Mutating an antibody Fv against an AhpC/TSA family protein

The surface this Fv covers on the AhpC/TSA family protein of Chitinophaga ginsengisoli is built mostly from loops and helices. The heavy chain faces a polar, largely acidic stretch, while the light chain lies across a more hydrophobic patch. Structures and binding changes alike come from computational prediction, not measurement.

Target sequence: MLISCNSTATNTNEIPDFNILLTDSSNFKTSSIPQGNPVAFVFFHPECDECQNETRDIINNIDKLKKINFYFISVASFKDIKSFKEQFGLTKYSNIVVGKDNMFSFPKFFEDANKIPFIAIFNRERKLKLILKGGFNADEVLEELKK

Starting Fv: VH: EVQLQESGPSLVKPSQTLSLTCSVTGDPITLHGWSWIRKFPGNKLEYMGYIDFSGDTSYHPSLKSRISITRDTSKNQYYLQLNSVTTEDTATYYCARRPYEYWGQGTSVTVSS VL: DIVLTQSPATLSVTPGDSVSLSCRASQSIEIFLHWYQQKSHESPRLLIKYASTLHSGIPSRFSGSGSGTDFTLSINSVETEDFGMYFCQQILQELYTFGGGTKLEIK

Modelled complex:
């Protein structure tokens, strides 16, 4: 009779509702994310080596990933987040949004976000499909999203 | 492998400017943030400031009026300048790479008449 | 301004003992905390990154835990080379402030 009440994390199976402070200082609620496309939250630190490598992998494969809406979010300083966006030229990609999790909300929805980088991917039906802790692979992500 | 090495004077007189160089090998300095940190007698560490990917700086508020951090990307070096030093600036100075703080060996600086 | 408070200030132990060092943040820093060791006349050595991730090359007797405001560095079976200073560092905000340190010394 030992069913763990704390078992599998409080990883939400639906897109959580929280605020992102965008790099233009405007507020963006995740409830405003357009329906119909997969959504990926990328939880990162601007100067983390693994986070930078993962960002390069996403950019290098961006043509395959055009249908996925990426939300790069960090709790780091706003200055460092803006610098990261410029360092990687993320402004060029209409499907990439970069901002600050200014209320420290994201880790409350994902216990596994205790290590970075961390990616949570929701399918077109807005259901959690994939969690990645580094090792982003575009072809594997796309294959999982078809299922 | 990243390696950092501080260089500069070991003795500086009060009211003068302390100038240190950090020479970096193994990584281009344009890909990371780089910091200056010092350890006072008594083993207290103070984060003095840093220069980020883009060349923007941030400084400890207590030092803001007299500190400058700059870089030369062609030499893969960055620099500390601390104006108007006093004996309270006597410390071991370290350069380090953010955020994991890969550290140089440190250089001991004494401020004395 | 984020203040890190380390306790105890000094911890006296015999080699072979297991110990825990505490770091408390004045506000939540989530997992954005590093642990360093510094021996006399050496530069700081990164032990644990992001609260719980063991840095490459660090012995497995070191471990870190915690999130939010309360963090612990644990050393299982202290060895003679482990004596020295231990610092926590927050890496959430711009200036990555340090705790005041814990001195681990031989009893």
């Amino acid at each position: 009779m030992l069913i763990s009440c704390n078992s599998t994390a409080t990883n939400t199976n639906e897109i959580p509702d929280f605020n992102i402070l965008l790099t233009d200082s405007s507020n963006f609620k995740t409830s405003s994310i357009p329906q119909g496309n997969p959504v990926a939250f990328v939880f990162f630190h601007p100067e983390c080596d693994e986070c930078q490598n993962e960002t390069r992998d996403i950019i290098n494969n961006i043509d395959k990933l055009k249908k996925i809406n990426f939300y790069f979010i960090s709790v780091a300083s706003f200055k460092d987040i803006k610098s990261f966006k410029e360092q990687f030229g993320l402004t060029k990609y209409s499907n990439i949004v970069v901002g600050k999790d200014n209320m420290f909300s994201f880790p409350k929805f994902f216990e596994d976000a205790n290590k970075i980088p961390f990616i949570a991917i929701f399918n077109r039906e807005r259901k959690l499909k994939l969690i990645l802790k580094g090792g982003f692979n575009a072809d594997e992500v796309l294959e999982e999203l078809k299922k | 492998e990243v390696q950092l090495q501080e260089s500069g004077p070991s003795l500086v007189k009060p009211s003068q400017t302390l100038s240190l160089t950090c020479s970096v090998t193994g990584d281009p300095i344009t890909l990371h943030g780089w910091s200056w940190i010092r350890k006072f007698p008594g083993n207290k560490l103070e984060y003095m400031g840093y220069i980020d990917f883009s060349g923007d700086t941030s400084y400890h508020p207590s030092l803001k009026s007299r500190i400058s951090i700059t870089r030369d990307t062609s030499k893969n070096q960055y620099y500390l300048q601390l104006n108007s030093v006093t004996t309270e600036d006597t410390a071991t100075y370290y350069c380090a790479r953010r955020p994991y703080e890969y550290w140089g060996q440190g250089t001991s600086v004494t401020v004395s008449s | 301004d984020i203040v890190l408070t380390q306790s105890p200030a000094t911890l006296s132990v015999t080699p072979g003992d297991s110990v825990s060092l505490s770091c408390r943040a004045s506000q939540s820093i989530e997992i954005f905390l590093h642990w360093y060791q510094q021996k006399s006349h050496e530069s700081p050595r990164l032990l644990i990154k992001y609260a719980s991730t063991l840095h490459s090359g660090i012995p497995s007797r070191f471990s870190g835990s915690g999130s939010g405001t309360d963090f612990t560095l644990s050393i299982n079976s202290v060895e003679t080379e482990d004596f020295g200073m231990y610092f926590c560092q927050q890496i959430l905000q711009e200036l990555y402030t340090f705790g005041g340190g814990t001195k681990l010394e031989i009893k």

Numbering is sequential along each chain, not by an antibody scheme. Binder residues are marked heavy or light, and the residues they contact are the target's.

1. The first trial combines heavy Ser58Tyr, heavy Arg98Tyr and light Leu92Trp. Heavy Ser58 hydrogen-bonds to Lys79, heavy Arg98 forms salt bridges with Glu47 and Asp80, and light Leu92 rests against Val75 and Phe104. Versus the starting design, this variant is probably the weaker binder. It has no reliably modelled placement, so its new contacts are unknown. Removing a positive charge from between two carboxylates is a plausible cause, though either of the other bulky replacements could contribute.

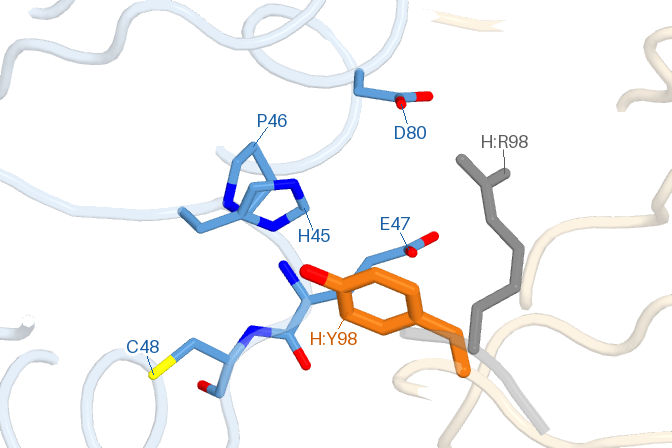
Heavy Arg98Tyr, overlaid on the earlier pose, with the old side chain gray, the new one orange, and target residues including Glu47 and Asp80 blue. Only one of the repeated predictions is pictured each time, with dashes for its possible hydrogen bonds; the text goes by what most predictions agree on, which may be fewer bonds.

2. Light Tyr50Met and Glu94His replace a CDR-L2 ring lying on Ile116 and a CDR-L3 acid that grazes Ser77. This Fv is predicted to bind more weakly than the starting design, which stays. Its position on the target is uncertain, but methionine may be a poor substitute for the flat ring against Ile116.

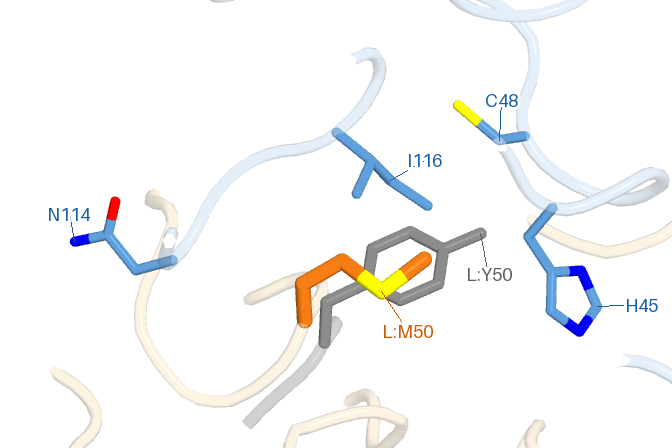
Light Tyr50Met beside target His45, Cys48, Asn114 and Ile116.

3. Next come light Ile31Phe, Phe32Leu and Thr53Arg. Light Ile31 touches Asn114, light Phe32 covers His45 and Val75, and light Thr53 only just reaches Lys115. The variant gains a great deal of predicted affinity and becomes the best design so far. Light Phe31 now spans Phe43, Asn114 and Ile116, while light Leu32 keeps both old partners. Light Arg53 adds a salt bridge to Glu50 and a hydrogen bond to the Ile116 backbone, and light Leu92 gains a main-chain hydrogen bond with Ser77. Broader hydrophobic contact and the new charge pair probably help, in unknown shares.

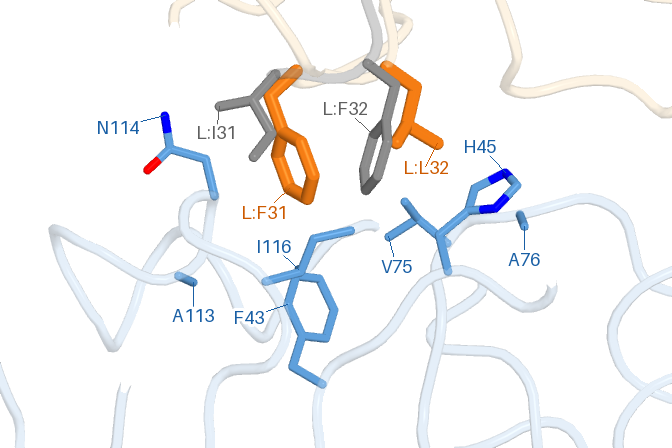
Light Ile31Phe and Phe32Leu among target Phe43, His45, Val75, Asn114 and Ile116.

4. Light Glu30Ser shortens a side chain lying against Phe104, while light Phe31Ile and Arg53Thr revert the residues that reach Phe43 and Glu50. For target binding, the computed result is a loss relative to the best design so far. Light Ile31 meets Asn114, Lys115 and Ile116 but misses Phe43, and light Ser30 and Thr53 make only glancing contacts. This fits the idea that the ring or the arginine matters, although the serine confounds the comparison.

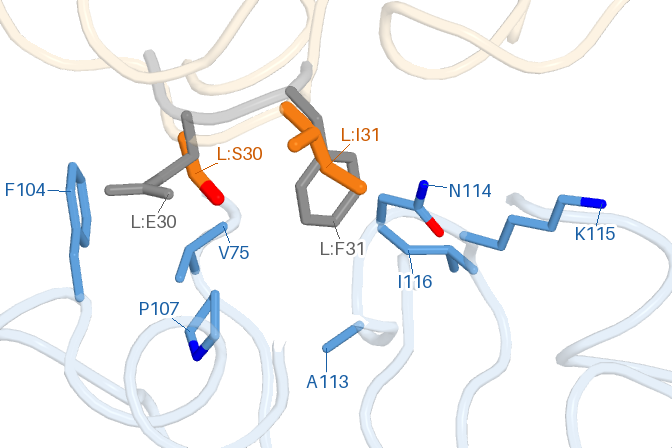
Light Phe31Ile and Glu30Ser near target Phe104, Asn114, Lys115 and Ile116.

5. Heavy Asp52Met is paired with light Ser28Leu. The aspartate, in CDR-H2, forms a salt bridge with Lys79 and a hydrogen bond with Ser83; the serine brushes Phe104. As modelled, the variant binds far less strongly than the best design so far. Heavy Met52 merely leans on Lys79, light Leu28 settles against Phe104, and light Tyr96 loses its hydrogen bond to Glu47. The added nonpolar contact apparently cannot repay the lost polar interactions.

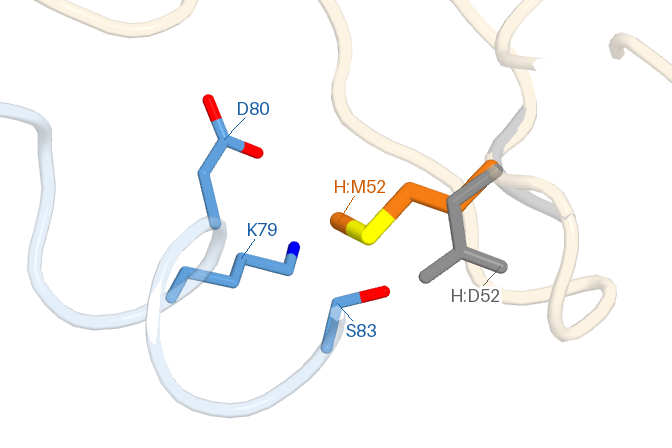
Heavy Asp52Met with target Lys79, Asp80 and Ser83.

6. Heavy Tyr50Gly and Ser58Ile both fall in CDR-H2, where the tyrosine hydrogen-bonds to Lys79 and Asp80 and the serine now skims Lys79. Against the best design so far, this variant is expected to be the weaker binder. Neither new residue holds a steady contact. Nearby, heavy Thr30 takes over a backbone bond to Gln87 from heavy Leu31, heavy His32 engages Glu47 and Asp49, and heavy Asp52 releases Ser83. Removing the ring may let these loops settle less favorably.

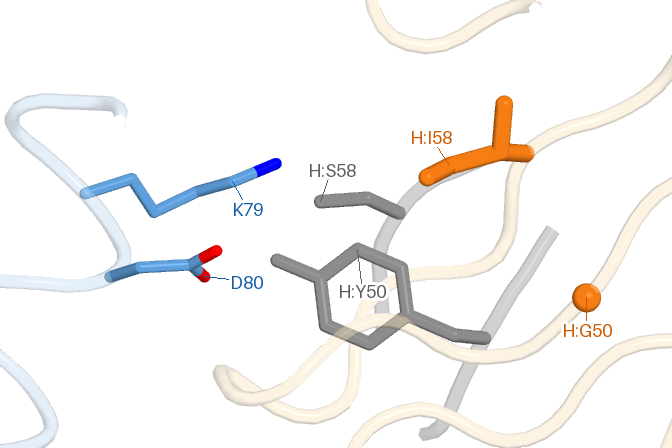
Heavy Tyr50Gly and Ser58Ile opposite target Lys79 and Asp80.

7. Heavy Arg98Phe and light Tyr50Lys change the arginine bridging Glu47 and Asp80 and the tyrosine now lying on His45 and Ile116. This Fv is predicted to bind much more weakly than the best design so far, and no dependable pose emerges. Both swaps look mismatched: phenylalanine cannot pair with acids, and lysine brings charge to a largely nonpolar spot.

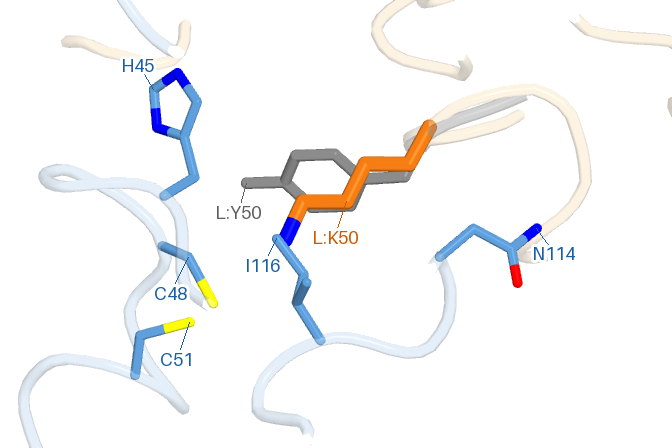
Light Tyr50Lys, overlaid on the earlier pose, near target His45, Cys48 and Ile116.

8. Heavy Phe53Tyr comes with light Leu92Ile. The phenylalanine lies along the helical residues Ser83, Glu86 and Gln87; the leucine touches Val75 and Phe104 and bonds to Ser77 backbone to backbone. Predicted affinity rises sharply, making this the best design so far. Heavy Tyr53 keeps the ring contacts and adds a hydrogen bond to the Gln87 backbone. Light Ile92 retains Ser77 and Phe104, light Glu30 picks up Pro107, and light Tyr50 leaves His45. The new hydroxyl is an attractive explanation, but its effect is not separated from the isoleucine's.

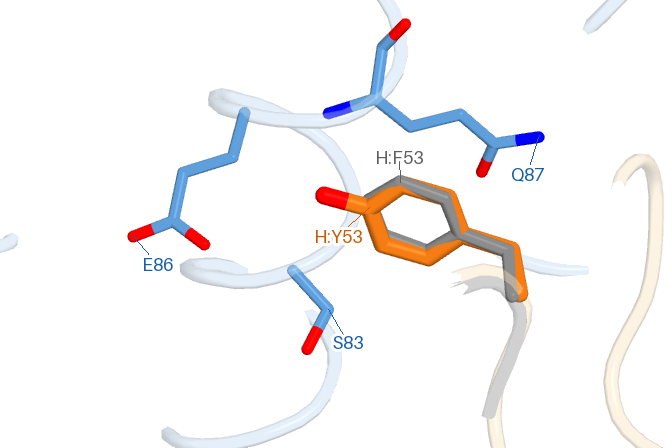
Heavy Phe53Tyr alongside target Ser83, Glu86 and Gln87.

9. This trial makes heavy Asp56Ser, light Ile92Thr and light Tyr96Gln. The aspartate sits at the edge of Lys79, the isoleucine contacts Ser77 and Phe104, and the tyrosine hydrogen-bonds to Glu47. The computed result for binding is a large loss relative to the best design so far. Without a trustworthy pose, I can only suggest that threonine offers Phe104 less nonpolar surface, or that glutamine lacks tyrosine's reach.

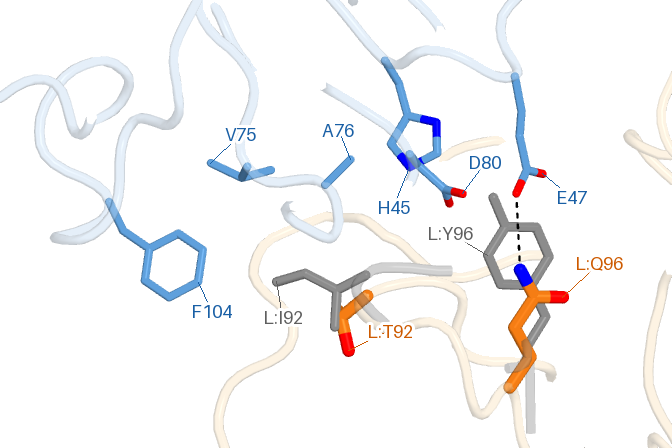
Light Ile92Thr and Tyr96Gln with target Glu47, Val75, Asp80 and Phe104.

10. Heavy His32Gly removes a side chain that grazes Asp49 and Gln52, and light Glu30Phe replaces one stretched across Val75, Phe104 and Pro107. In the prediction, the variant binds far less strongly than the best design so far. Light Phe30 touches only Phe104, which light Ser28 no longer contacts. Heavy Gly32 scarcely reaches Gln87, and heavy Leu31 loses its backbone bond there. Light Phe31 gains Ala113 and light Tyr96 gains Asp80, apparently too little to offset an ill-fitting ring or a looser CDR-H1.

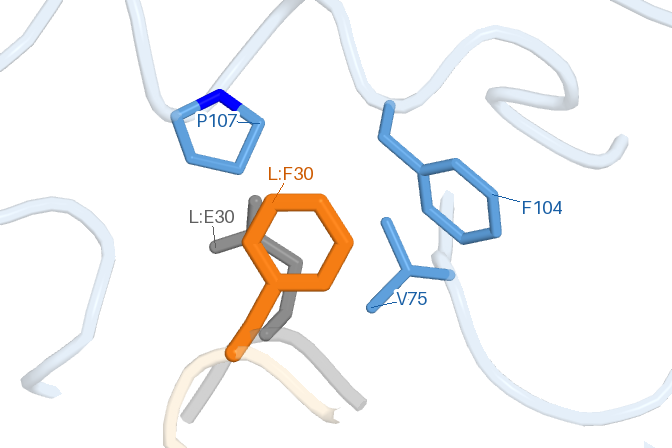
Light Glu30Phe by target Val75, Phe104 and Pro107.

11. Light Phe31Leu, Tyr50Met and Tyr96Ile replace, respectively, the ring over Phe43, Asn114 and Ile116, a second ring on Ile116, and the hydrogen-bond donor to Glu47. Versus the best design so far, this is predicted to be much the weaker binder. Its contacts cannot be read with confidence. These sites may need the breadth of aromatic side chains, consistent with trials 2 and 9, though no mutation is isolated.

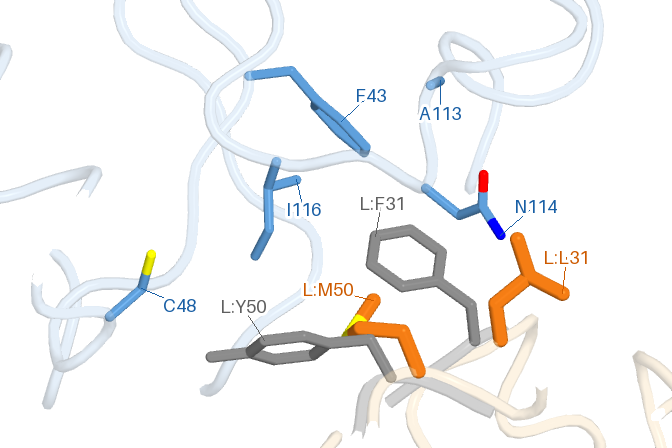
Light Phe31Leu and Tyr50Met, overlaid on the earlier pose, near target Phe43, Asn114 and Ile116.

12. Heavy Arg98Asn and light Glu94Tyr alter the partner of Glu47 and Asp80 and a glutamate now resting against Lys79. This Fv is expected to bind far more weakly than the best design so far. Again the placement is unresolved. Asparagine is short and neutral, and every replacement of this arginine has accompanied a predicted loss, which suggests that its charge matters.

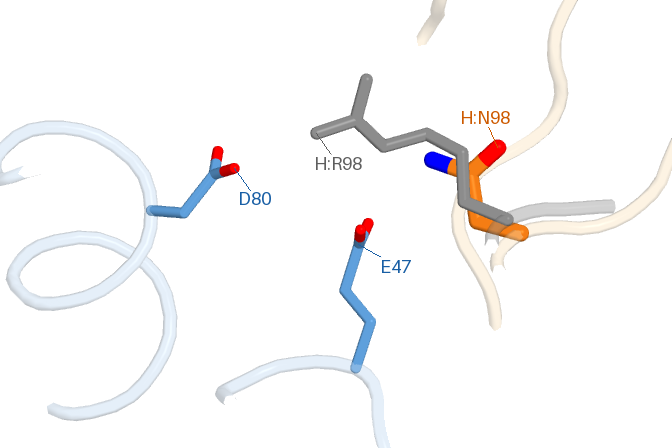
Heavy Arg98Asn, overlaid on the earlier pose, with target Glu47 and Asp80.

13. Heavy Gly33Phe, heavy Tyr53Trp and light Ile91Val go in together. The glycine hardly contacts Glu47, the tyrosine covers Ser83, Glu86 and Gln87, and the isoleucine holds His45 through packing and a backbone hydrogen bond. The variant roughly keeps its predicted affinity and is not carried forward. Heavy Trp53 stays on the helix and bonds to Ser83, heavy Phe33 makes only marginal contacts, and light Val91 keeps just the backbone bond. Extra packing by light Tyr50 and Tyr96 may balance hydrogen bonds lost from heavy Tyr50, Asp52 and Ser58.

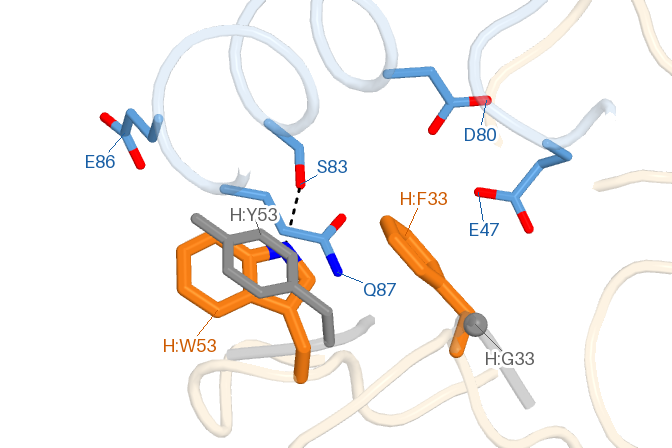
Heavy Tyr53Trp and Gly33Phe with target Glu47, Asp80, Ser83, Glu86 and Gln87.

14. Light Glu30Thr, Leu32Ile and Ile92Met surround the hydrophobic patch. The glutamate touches Val75, Phe104 and Pro107, the leucine His45 and Val75, and the isoleucine Ser77 and Phe104. Modelled binding shows a large loss relative to the best design so far. Light Ile32 and Met92 preserve the old contacts, the methionine adding Val75, but light Thr30 keeps only Phe104, and light Tyr96 loses its bond to Glu47. Threonine's shorter reach may contribute, though the contacts do not fully explain so large a drop.

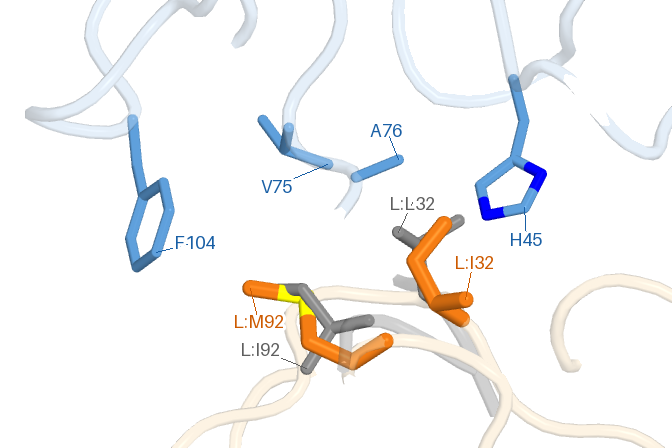
Light Ile92Met and Leu32Ile near target His45, Val75, Ala76 and Phe104.

15. Heavy Asp52Ser, light Leu32Trp and light Glu94Asp change, in turn, a hydrogen-bond partner of Ser83, the residue on His45 and Val75, and a neighbor of Lys79. The variant is computed to bind much less strongly than the best design so far, with no convincing pose. Tryptophan may be too large for a site that accepts leucine or phenylalanine, and the two shortened side chains may miss their partners.

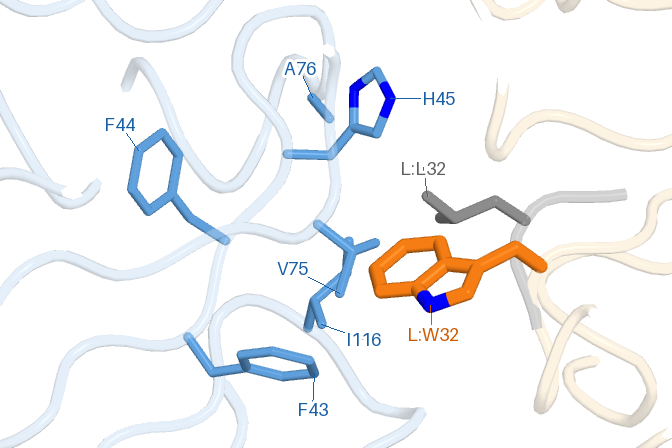
Light Leu32Trp among target Phe43, His45, Val75 and Ile116.

16. Heavy Pro99Asn replaces a CDR-H3 proline lying against Glu47, and light Ile29Val trims a residue with no stable target contact. The variant gains predicted affinity and becomes the best design so far. Heavy Asn99 still rests on Glu47 and now hydrogen-bonds to its backbone, while light Val29 remains out of contact. Light Tyr96 switches from Glu47 to Asp80, and heavy Tyr50 and Ser58 lose their bonds to Asp80 and Lys79. Asparagine plausibly helps by supplying a donor that proline lacks, although valine could act indirectly through CDR-L1.

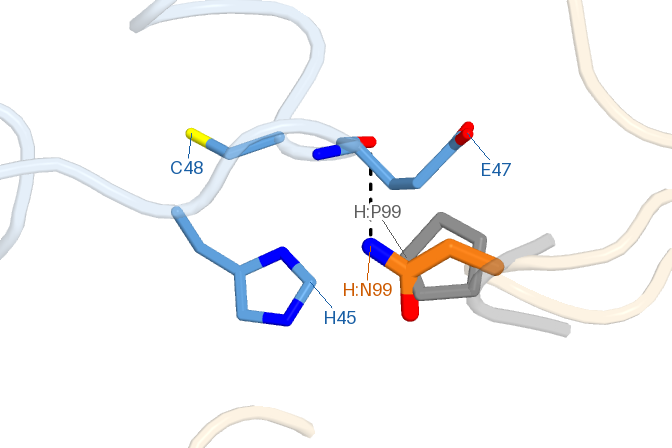
Heavy Pro99Asn beside target His45, Glu47 and Cys48.

The design from trial 16 is the best overall, with a confidently modelled interface and predicted binding far stronger than at the start. It carries heavy Phe53Tyr and Pro99Asn, with light Ile29Val, Ile31Phe, Phe32Leu, Thr53Arg and Leu92Ile.

Final Fv: VH: EVQLQESGPSLVKPSQTLSLTCSVTGDPITLHGWSWIRKFPGNKLEYMGYIDYSGDTSYHPSLKSRISITRDTSKNQYYLQLNSVTTEDTATYYCARRNYEYWGQGTSVTVSS VL: DIVLTQSPATLSVTPGDSVSLSCRASQSVEFLLHWYQQKSHESPRLLIKYASRLHSGIPSRFSGSGSGTDFTLSINSVETEDFGMYFCQQIIQELYTFGGGTKLEIK

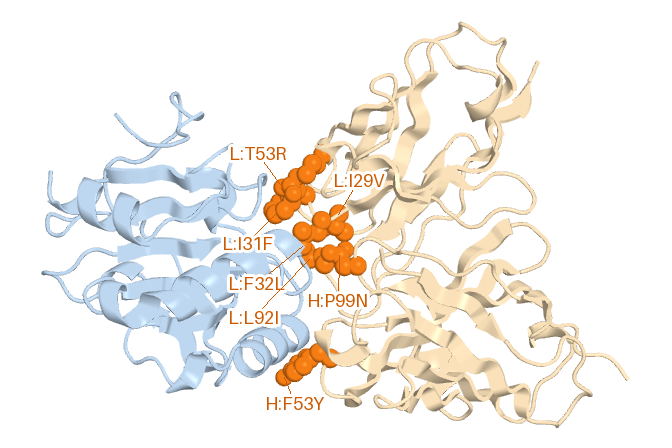
The final complex, with the target pale blue, the binder pale orange and side chains that differ from the start as orange spheres.

Because mutations always come in groups here, the preferences of single positions are inferences. On the polar stretch, the predictions favor complementary charge: heavy Arg98 between Glu47 and Asp80, light Arg53 at Glu50, and heavy Arg97, never varied, at Asp49. Target Lys79 is met by acids, heavy Asp56 and light Glu94 in the final design. Hydrogen bonds to the target backbone also appear useful, from heavy Tyr53 to Gln87 and from heavy Asn99 to Glu47.

On the hydrophobic patch, the predictions favor aromatic rings at light 31 and 50 around Ile116, leucine at light 32 over His45 and Val75, and isoleucine at light 92 against Phe104. They also favor keeping the long light Glu30 across Val75, Phe104 and Pro107, and light Tyr96 within reach of the target's acids. They argue against neutralizing heavy Arg98 or Asp52, stripping the rings from heavy Tyr50 or light Phe31, Tyr50 and Tyr96, and crowding light 30, 32 or 92 with a larger aromatic side chain.